Designing a minibinder against a dioxygenase beta subunit

How can a small protein fit a surface that mixes positive charge, greasy side chains and exposed backbone? That is the problem posed by this site on 3-phenylpropionate/cinnamic acid dioxygenase subunit beta, where a helix bearing basic and hydrophobic residues lies beside a strand and a loop near the C-terminus. All structures and binding effects here are computed estimates that experiments would have to confirm.

Target sequence: MNQVVDVLKPQPVWRSIGLELYHDISQFLYAEAQLLDDWKFRDWLDILSEDMLYTLKTTTNAQTRDRRKSIAPPSTWIYHDDKFVLERRIAKLETGMSWSEEPPSRTRHLITNIRVEPTEQADEYLVYSNYLLYRSQKEKDILIYVGKRVDLIRKNEESSLGWSIAKRDITLDQATLTSHNITVFF

Starting binder sequence: GLEDMEVLFYSKEHKVVEVKFELDGEIYEVFVFLDEDGIWNAYPANKLVDLTDDEVQELIDLAKKTLQ

A model of the two together, with the target as the first chain:
Amino acid sequence: MNQVVDVLKPQPVWRSIGLELYHDISQFLYAEAQLLDDWKFRDWLDILSEDMLYTLKTTTNAQTRDRRKSIAPPSTWIYHDDKFVLERRIAKLETGMSWSEEPPSRTRHLITNIRVEPTEQADEYLVYSNYLLYRSQKEKDILIYVGKRVDLIRKNEESSLGWSIAKRDITLDQATLTSHNITVFF
Amino acid sequence: GLEDMEVLFYSKEHKVVEVKFELDGEIYEVFVFLDEDGIWNAYPANKLVDLTDDEVQELIDLAKKTLQ
Repeated sequence: MNQVVDVLKPQPVWRSIGLELYHDISQFLYAEAQLLDDWKFRDWLDILSEDMLYTLKTTTNAQTRDRRKSIAPPSTWIYHDDKFVLERRIAKLETGMSWSEEPPSRTRHLITNIRVEPTEQADEYLVYSNYLLYRSQKEKDILIYVGKRVDLIRKNEESSLGWSIAKRDITLDQATLTSHNITVFF
Repeated sequence: GLEDMEVLFYSKEHKVVEVKFELDGEIYEVFVFLDEDGIWNAYPANKLVDLTDDEVQELIDLAKKTLQ
């Protein structure tokens, strides 16, 4: 009988994450989404770490170059924000709310398929999630966004939710956004 | 070319400039920033816009002037 061989099998990385930690991070992501859906944008900004990086690349990258004028392809970011730029976007939203001509979109974030992986830092985790984001601006502009996020989430007892987001890398499964207006948070 | 370019906001510390302009009768806003590799980038602030290389260079030139 060769039972020793079974103890040498590698284990899936998800088994190193305890149930309490997984539950706590999942609750954090649900509470964070609720801040956005309740238009609590300043509360949301406050749970971002000071080194926040918030990224979304476009999938459109067709490009033609003359051979003598060949240059590196230009950046195709839809978002490439630090916390400072995110605050600027929120300030713009707050201006629209005050004048009622541009209220924020009504949103509903459905966050699912949450997976948590350790990093080399004991207080930081890679957290994967899928999102379905319902967006409505006035009754005629209903949009659905679907994709995934890869987050770097850092333990922070001074955060109102006990965690901070240090990085959010967003993938949008649509080849082209169905609305050109991008004043929404993922 | 881009019409009525206006700087809405800038930060020398964060190396970013927000520019408003008109293109084909529509108003657009973009962020223009210098990344850590020394490469200038432009990306949308309010709605998506397809810009030519020359239009992106107009925005970069304005951002460089603004951050001087």

The 68-residue binder lays its beta strands across the target helix, while the loop after its fourth strand forms backbone hydrogen bonds with target His180 and Ile182. Each trial mutates the current lead, initially this starting design, and is judged against it.

Trial 1 makes Phe33→His, and computed binding goes up. In the binder's third strand, phenylalanine rests against target His80, whereas the smaller, more polar histidine only grazes target His80, Asp82 and Val85. The binder shifts, bringing its Tyr43 against target Val85 and giving up hydrogen bonds to target Asp81 and Asp82. The new seating may be responsible, though the contacts offer no clear reason. His33 is carried forward.

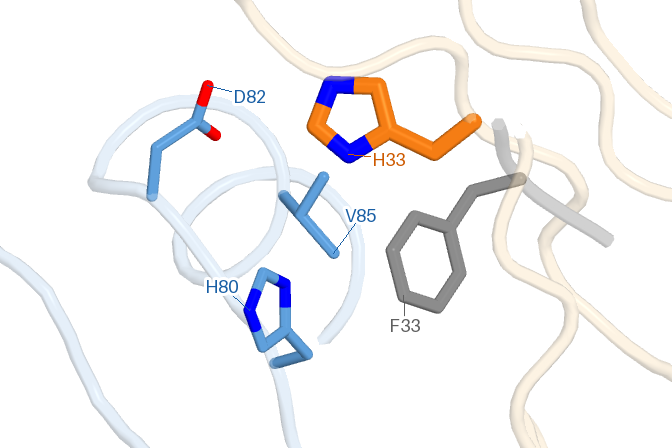
Phe33→His near target His80, Asp82 and Val85, with the old side chain gray, the new one orange and target residues blue. Only one of the repeated predictions is pictured each time, with dashes for its possible hydrogen bonds; the text counts only contacts that most of the models share.

Trial 2, Glu18→Tyr, brings a large predicted loss. This second-strand glutamate forms salt bridges with target Arg88 and Lys92, while tyrosine hardly reaches the lysine. A neutral ring apparently cannot replace a negative charge beside these basic residues.

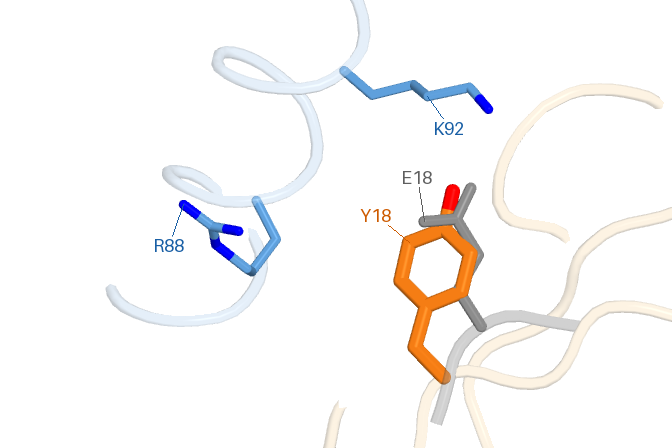
Glu18→Tyr beside target Arg88 and Lys92.

With His33→Tyr + Pro44→Glu in trial 3, predicted affinity falls sharply. Binder Pro44, in the fourth strand, lies against target Ile78 and Ile182, and its backbone hydrogen-bonds to target Arg89. The mutant cannot be placed reliably, so its contacts are unknown. A charge among isoleucines could be costly, as could a larger ring at position 33, but the effects cannot be separated.

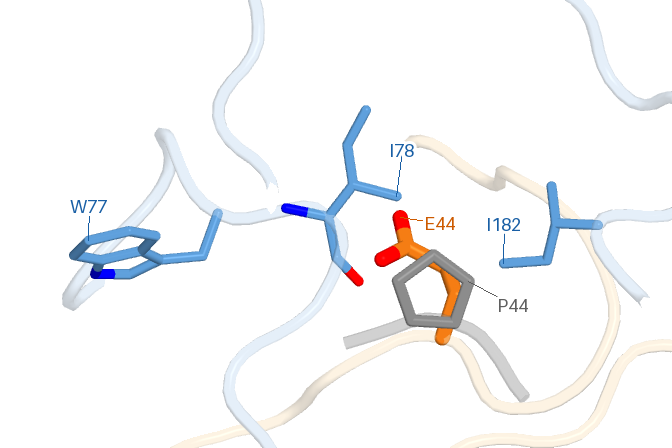
Pro44→Glu with target Trp77, Ile78 and Ile182.

Trial 4 tests Phe31→Ile, which is predicted to bind more weakly. From the third strand, phenylalanine spans target Val85, Arg88 and Arg89; isoleucine keeps Val85 and Arg89 but misses Arg88. A broad ring probably covers the long arginine side chains better than a short, branched group does.

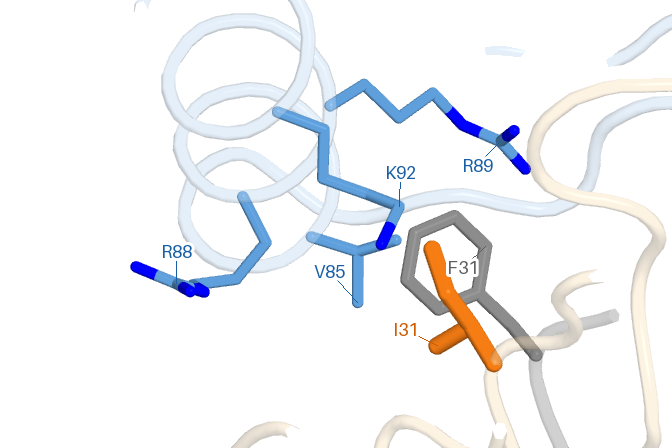
Phe31→Ile with target Val85, Arg88, Arg89 and Lys92.

In trial 5, Glu29→Ala + Lys47→Glu, computed binding goes down. Alanine removes the third strand's salt bridge to target Lys92. In the binder loop, lysine leans on target His180, while glutamate only brushes target His180, Asn181 and Ile182. Either mutation could account for the loss.

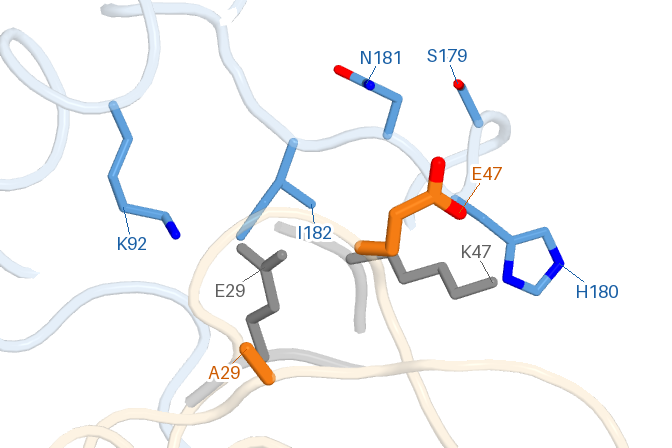
Glu29→Ala + Lys47→Glu with target Lys92 and Ser179 through Ile182.

Trial 6 makes Glu29→Asp, and predicted affinity is about the same. Aspartate is shorter by a methylene group but still forms the salt bridge with target Lys92, suggesting that the exact reach of this acid matters little. The current lead keeps Glu29.

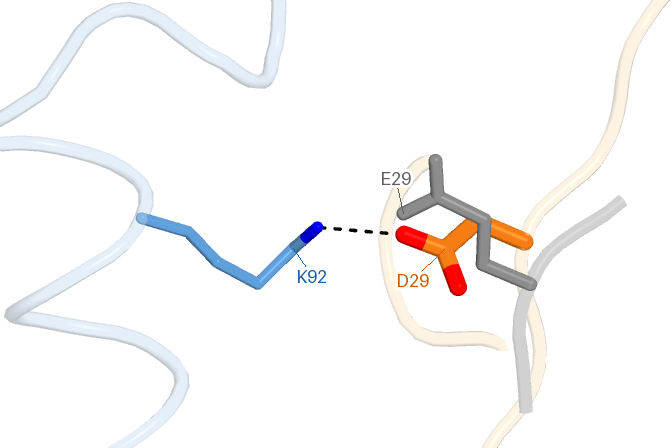
Glu29→Asp beside target Lys92.

The trial 7 variant, Asn46→Ile + Asp54→Tyr, is less likely to bind, by the model. Binder Asn46 pairs its backbone with that of target Ile182. Isoleucine instead meets target Ile78 and Thr176, the binder shifts, and its Tyr43 loses contact with target Trp77 and Val85 and its bond to the target His80 backbone. Position 54, on the binder helix, makes no lasting contact in either form. That points to the loop mutation, although it is not tested alone.

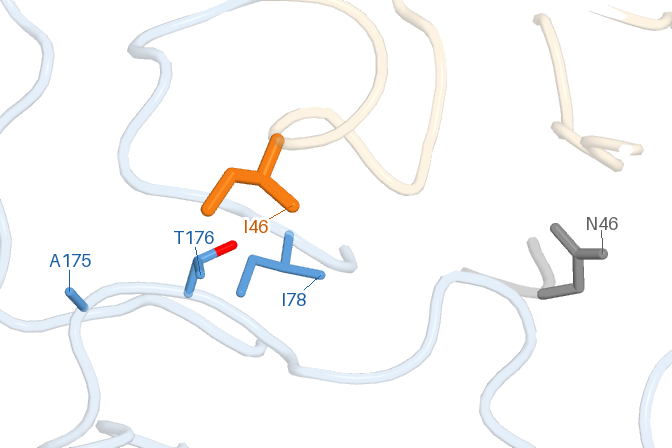
Asn46→Ile with target Ile78, Ala175 and Thr176, the old binder overlaid on the new pose.

Trial 8, Leu48→Ile, brings a large predicted gain. This loop leucine sits among target Ile78, Leu177 and Ile182. Isoleucine keeps those neighbors, adds target Thr176 and His180, and forms backbone hydrogen bonds with target Ser179 and His180. Binder Tyr28 now hydrogen-bonds to target Ser179, which binder Lys47 also touches. Isoleucine branches closer to the backbone than leucine and favors extended conformations, which may help the two loops align. This variant becomes the current lead.

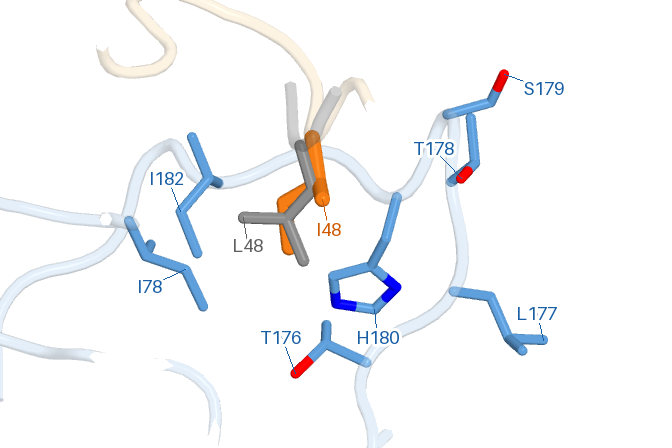
Leu48→Ile among target Ile78, Thr176 through His180, and Ile182.

Trial 9 applies Lys47→Glu alone, and computed binding goes down steeply. Lysine lies against target Ser179, whereas glutamate contacts target His180 and Asn181. Binder Tyr28 loses its bond to target Ser179, and binder Asp35 leaves target His80. Neither side chain at position 47 forms a salt bridge, so the cost may come from a disturbed loop arrangement.

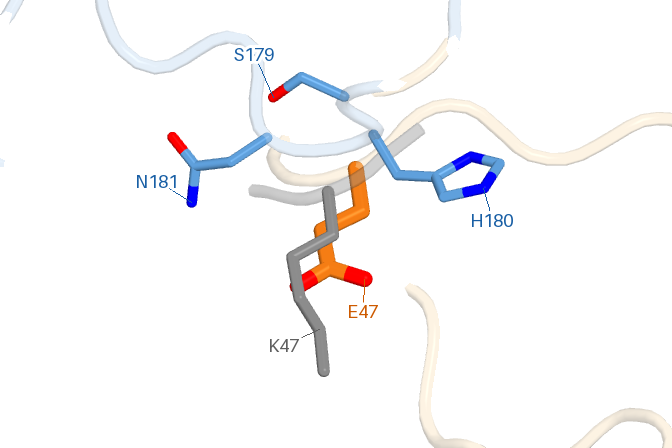
Lys47→Glu with target Ser179, His180 and Asn181.

Tyr28→Gln + Tyr43→Gln, in trial 10, gives a predicted loss. At position 28, in the third strand, the hydrogen bond to target Ser179 disappears. In the fourth strand, Tyr43 contacts target Trp77, His80 and Val85 and bonds to the His80 backbone; glutamine lies along target Ile78, Tyr79 and His80 without that bond. Glutamine may lack the reach and flat surface of tyrosine, though either site could be responsible.

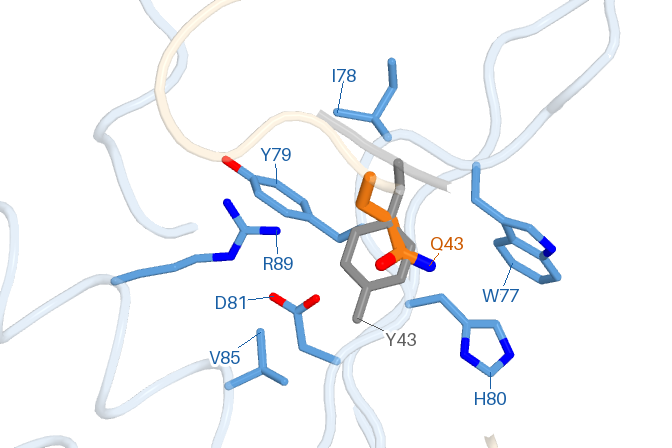
Tyr43→Gln with target Trp77 through Asp81, Val85 and Arg89.

Trial 11 combines Lys47→His + Ile48→Leu, and the variant is predicted to bind far more weakly. Histidine trades target Ser179 for His180 and Asn181. Leucine keeps the backbone bond to target His180 but loses that to Ser179, along with contact to target Thr176 and Leu177. Binder Tyr28 again releases target Ser179. Undoing trial 8 plausibly explains much of this, but histidine may contribute.

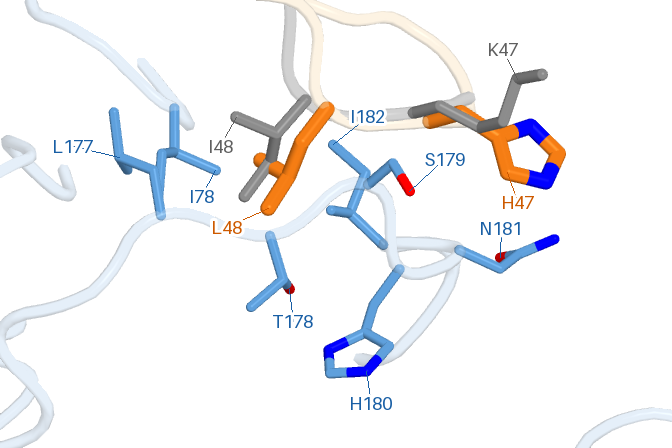
Lys47→His + Ile48→Leu with target Ile78 and Leu177 through Ile182.

With Leu34→Pro + Thr66→Ala in trial 12, predicted affinity rises. Neither position, in the third strand and the helix respectively, holds a target contact before or after. Elsewhere, binder His33 takes over from Tyr43 in bonding to the target His80 backbone, and binder Glu36 also hydrogen-bonds to that histidine. Binder Val16 reaches target Val85, while binder Asn41 leaves target Trp77. Proline may reshape the nearby backbone, but neither mutation is isolated. Both join the current lead.

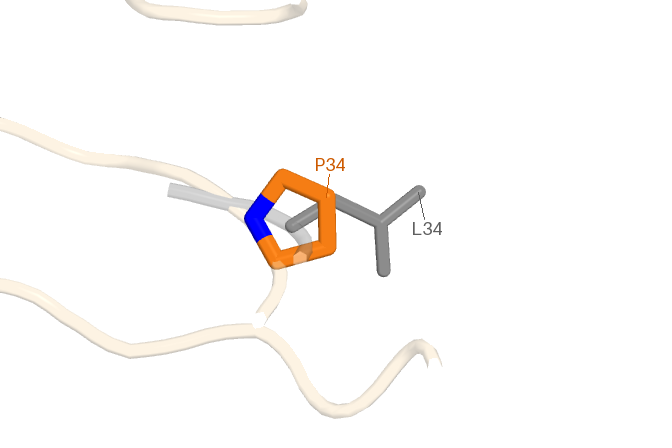
Leu34→Pro, with no target residue close enough to be drawn.

Trial 13, Phe9→Asp + Asp50→Asn, leaves computed binding essentially level. The first strand exchanges ring contacts with target Phe84 and Arg88 for a salt bridge to that arginine. In the loop, asparagine preserves the hydrogen bond to target Thr178 and adds contact with target Thr60. The mutations may each be neutral or may cancel, and neither is kept.

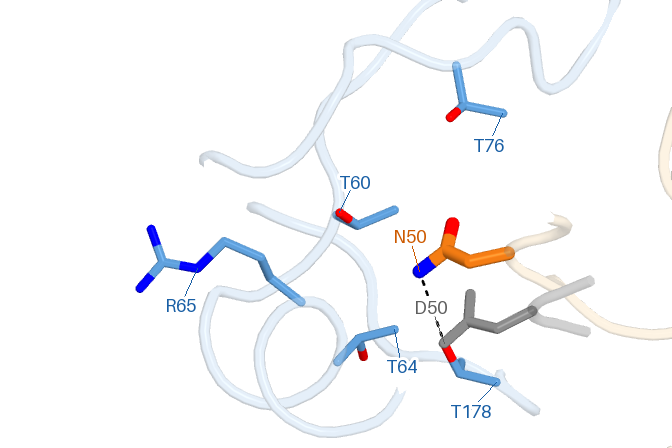
Asp50→Asn with target Thr60, Thr64, Arg65, Thr76 and Thr178.

Trial 14 makes Ile27→Leu, with no appreciable predicted change. Neither isomer engages the target steadily from this third-strand position, which probably explains the indifference. Ile27 stays.

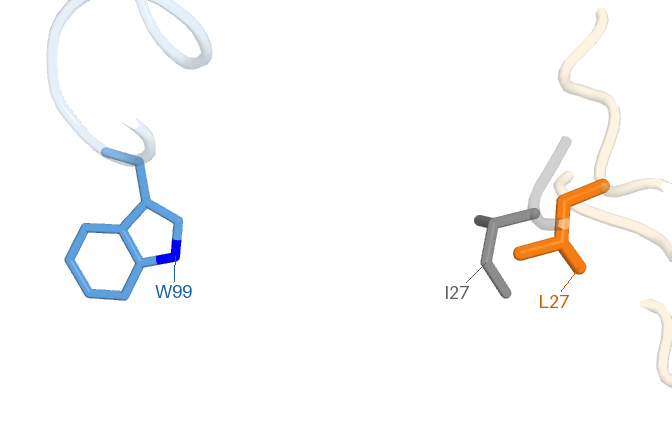
Ile27→Leu with target Trp99.

For Asp50→Glu in trial 15, predicted affinity holds roughly steady. Aspartate hydrogen-bonds to target Thr178, while the longer glutamate only skims target Ala62, Thr64, Arg65 and Thr178. That bond seems to add little, and the current lead retains Asp50.

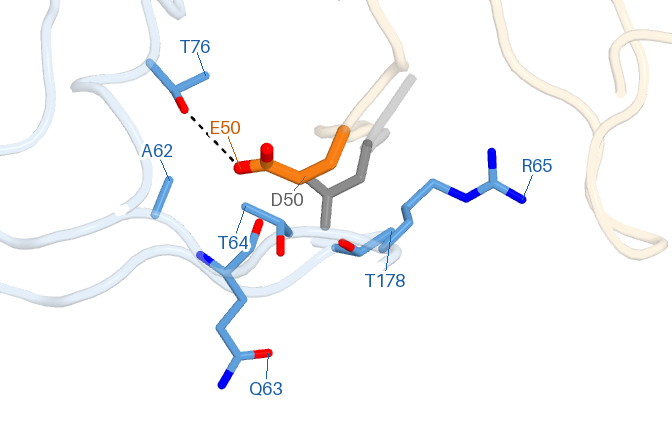
Asp50→Glu with target Ala62 through Arg65, Thr76 and Thr178.

The best design overall comes from trial 12. It carries Phe33→His + Leu34→Pro + Leu48→Ile + Thr66→Ala, has a confidently modelled interface, and is predicted to bind far more tightly than the start.

Final binder sequence: GLEDMEVLFYSKEHKVVEVKFELDGEIYEVFVHPDEDGIWNAYPANKIVDLTDDEVQELIDLAKKALQ

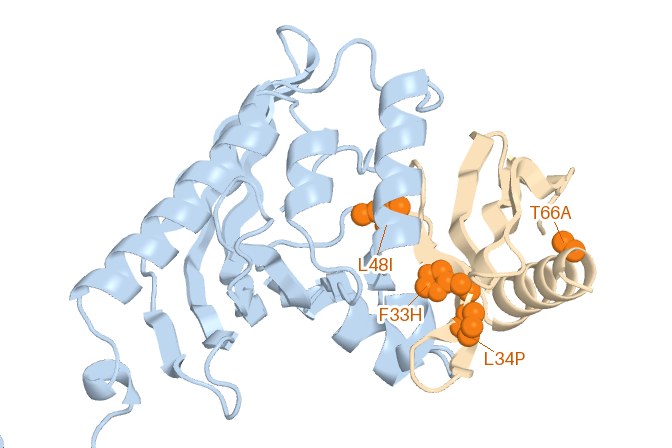
The final complex, with the target pale blue, the binder pale orange and side chains that differ from the start as orange spheres.

Along the target helix, the predictions favor acidic residues at binder positions 18 and 29 facing target Lys92, with either acid serving at 29, and an aromatic ring at 31 across target Val85, Arg88 and Arg89. Around target His80, they favor binder His33 over phenylalanine, supported by Pro34 and Ala66 as a pair. At the target's C-terminal loop, they strongly favor binder Ile48, which combines hydrophobic contact with backbone pairing, and Lys47 beside it. Binder Tyr28, Tyr43, Pro44 and Asn46 also look worth keeping, though that evidence comes only from paired mutations, while positions 27 and 50 tolerate conservative swaps. The changes to avoid, by the model, are tyrosine at 18, isoleucine at 31, glutamate at 47 and a return to leucine at 48.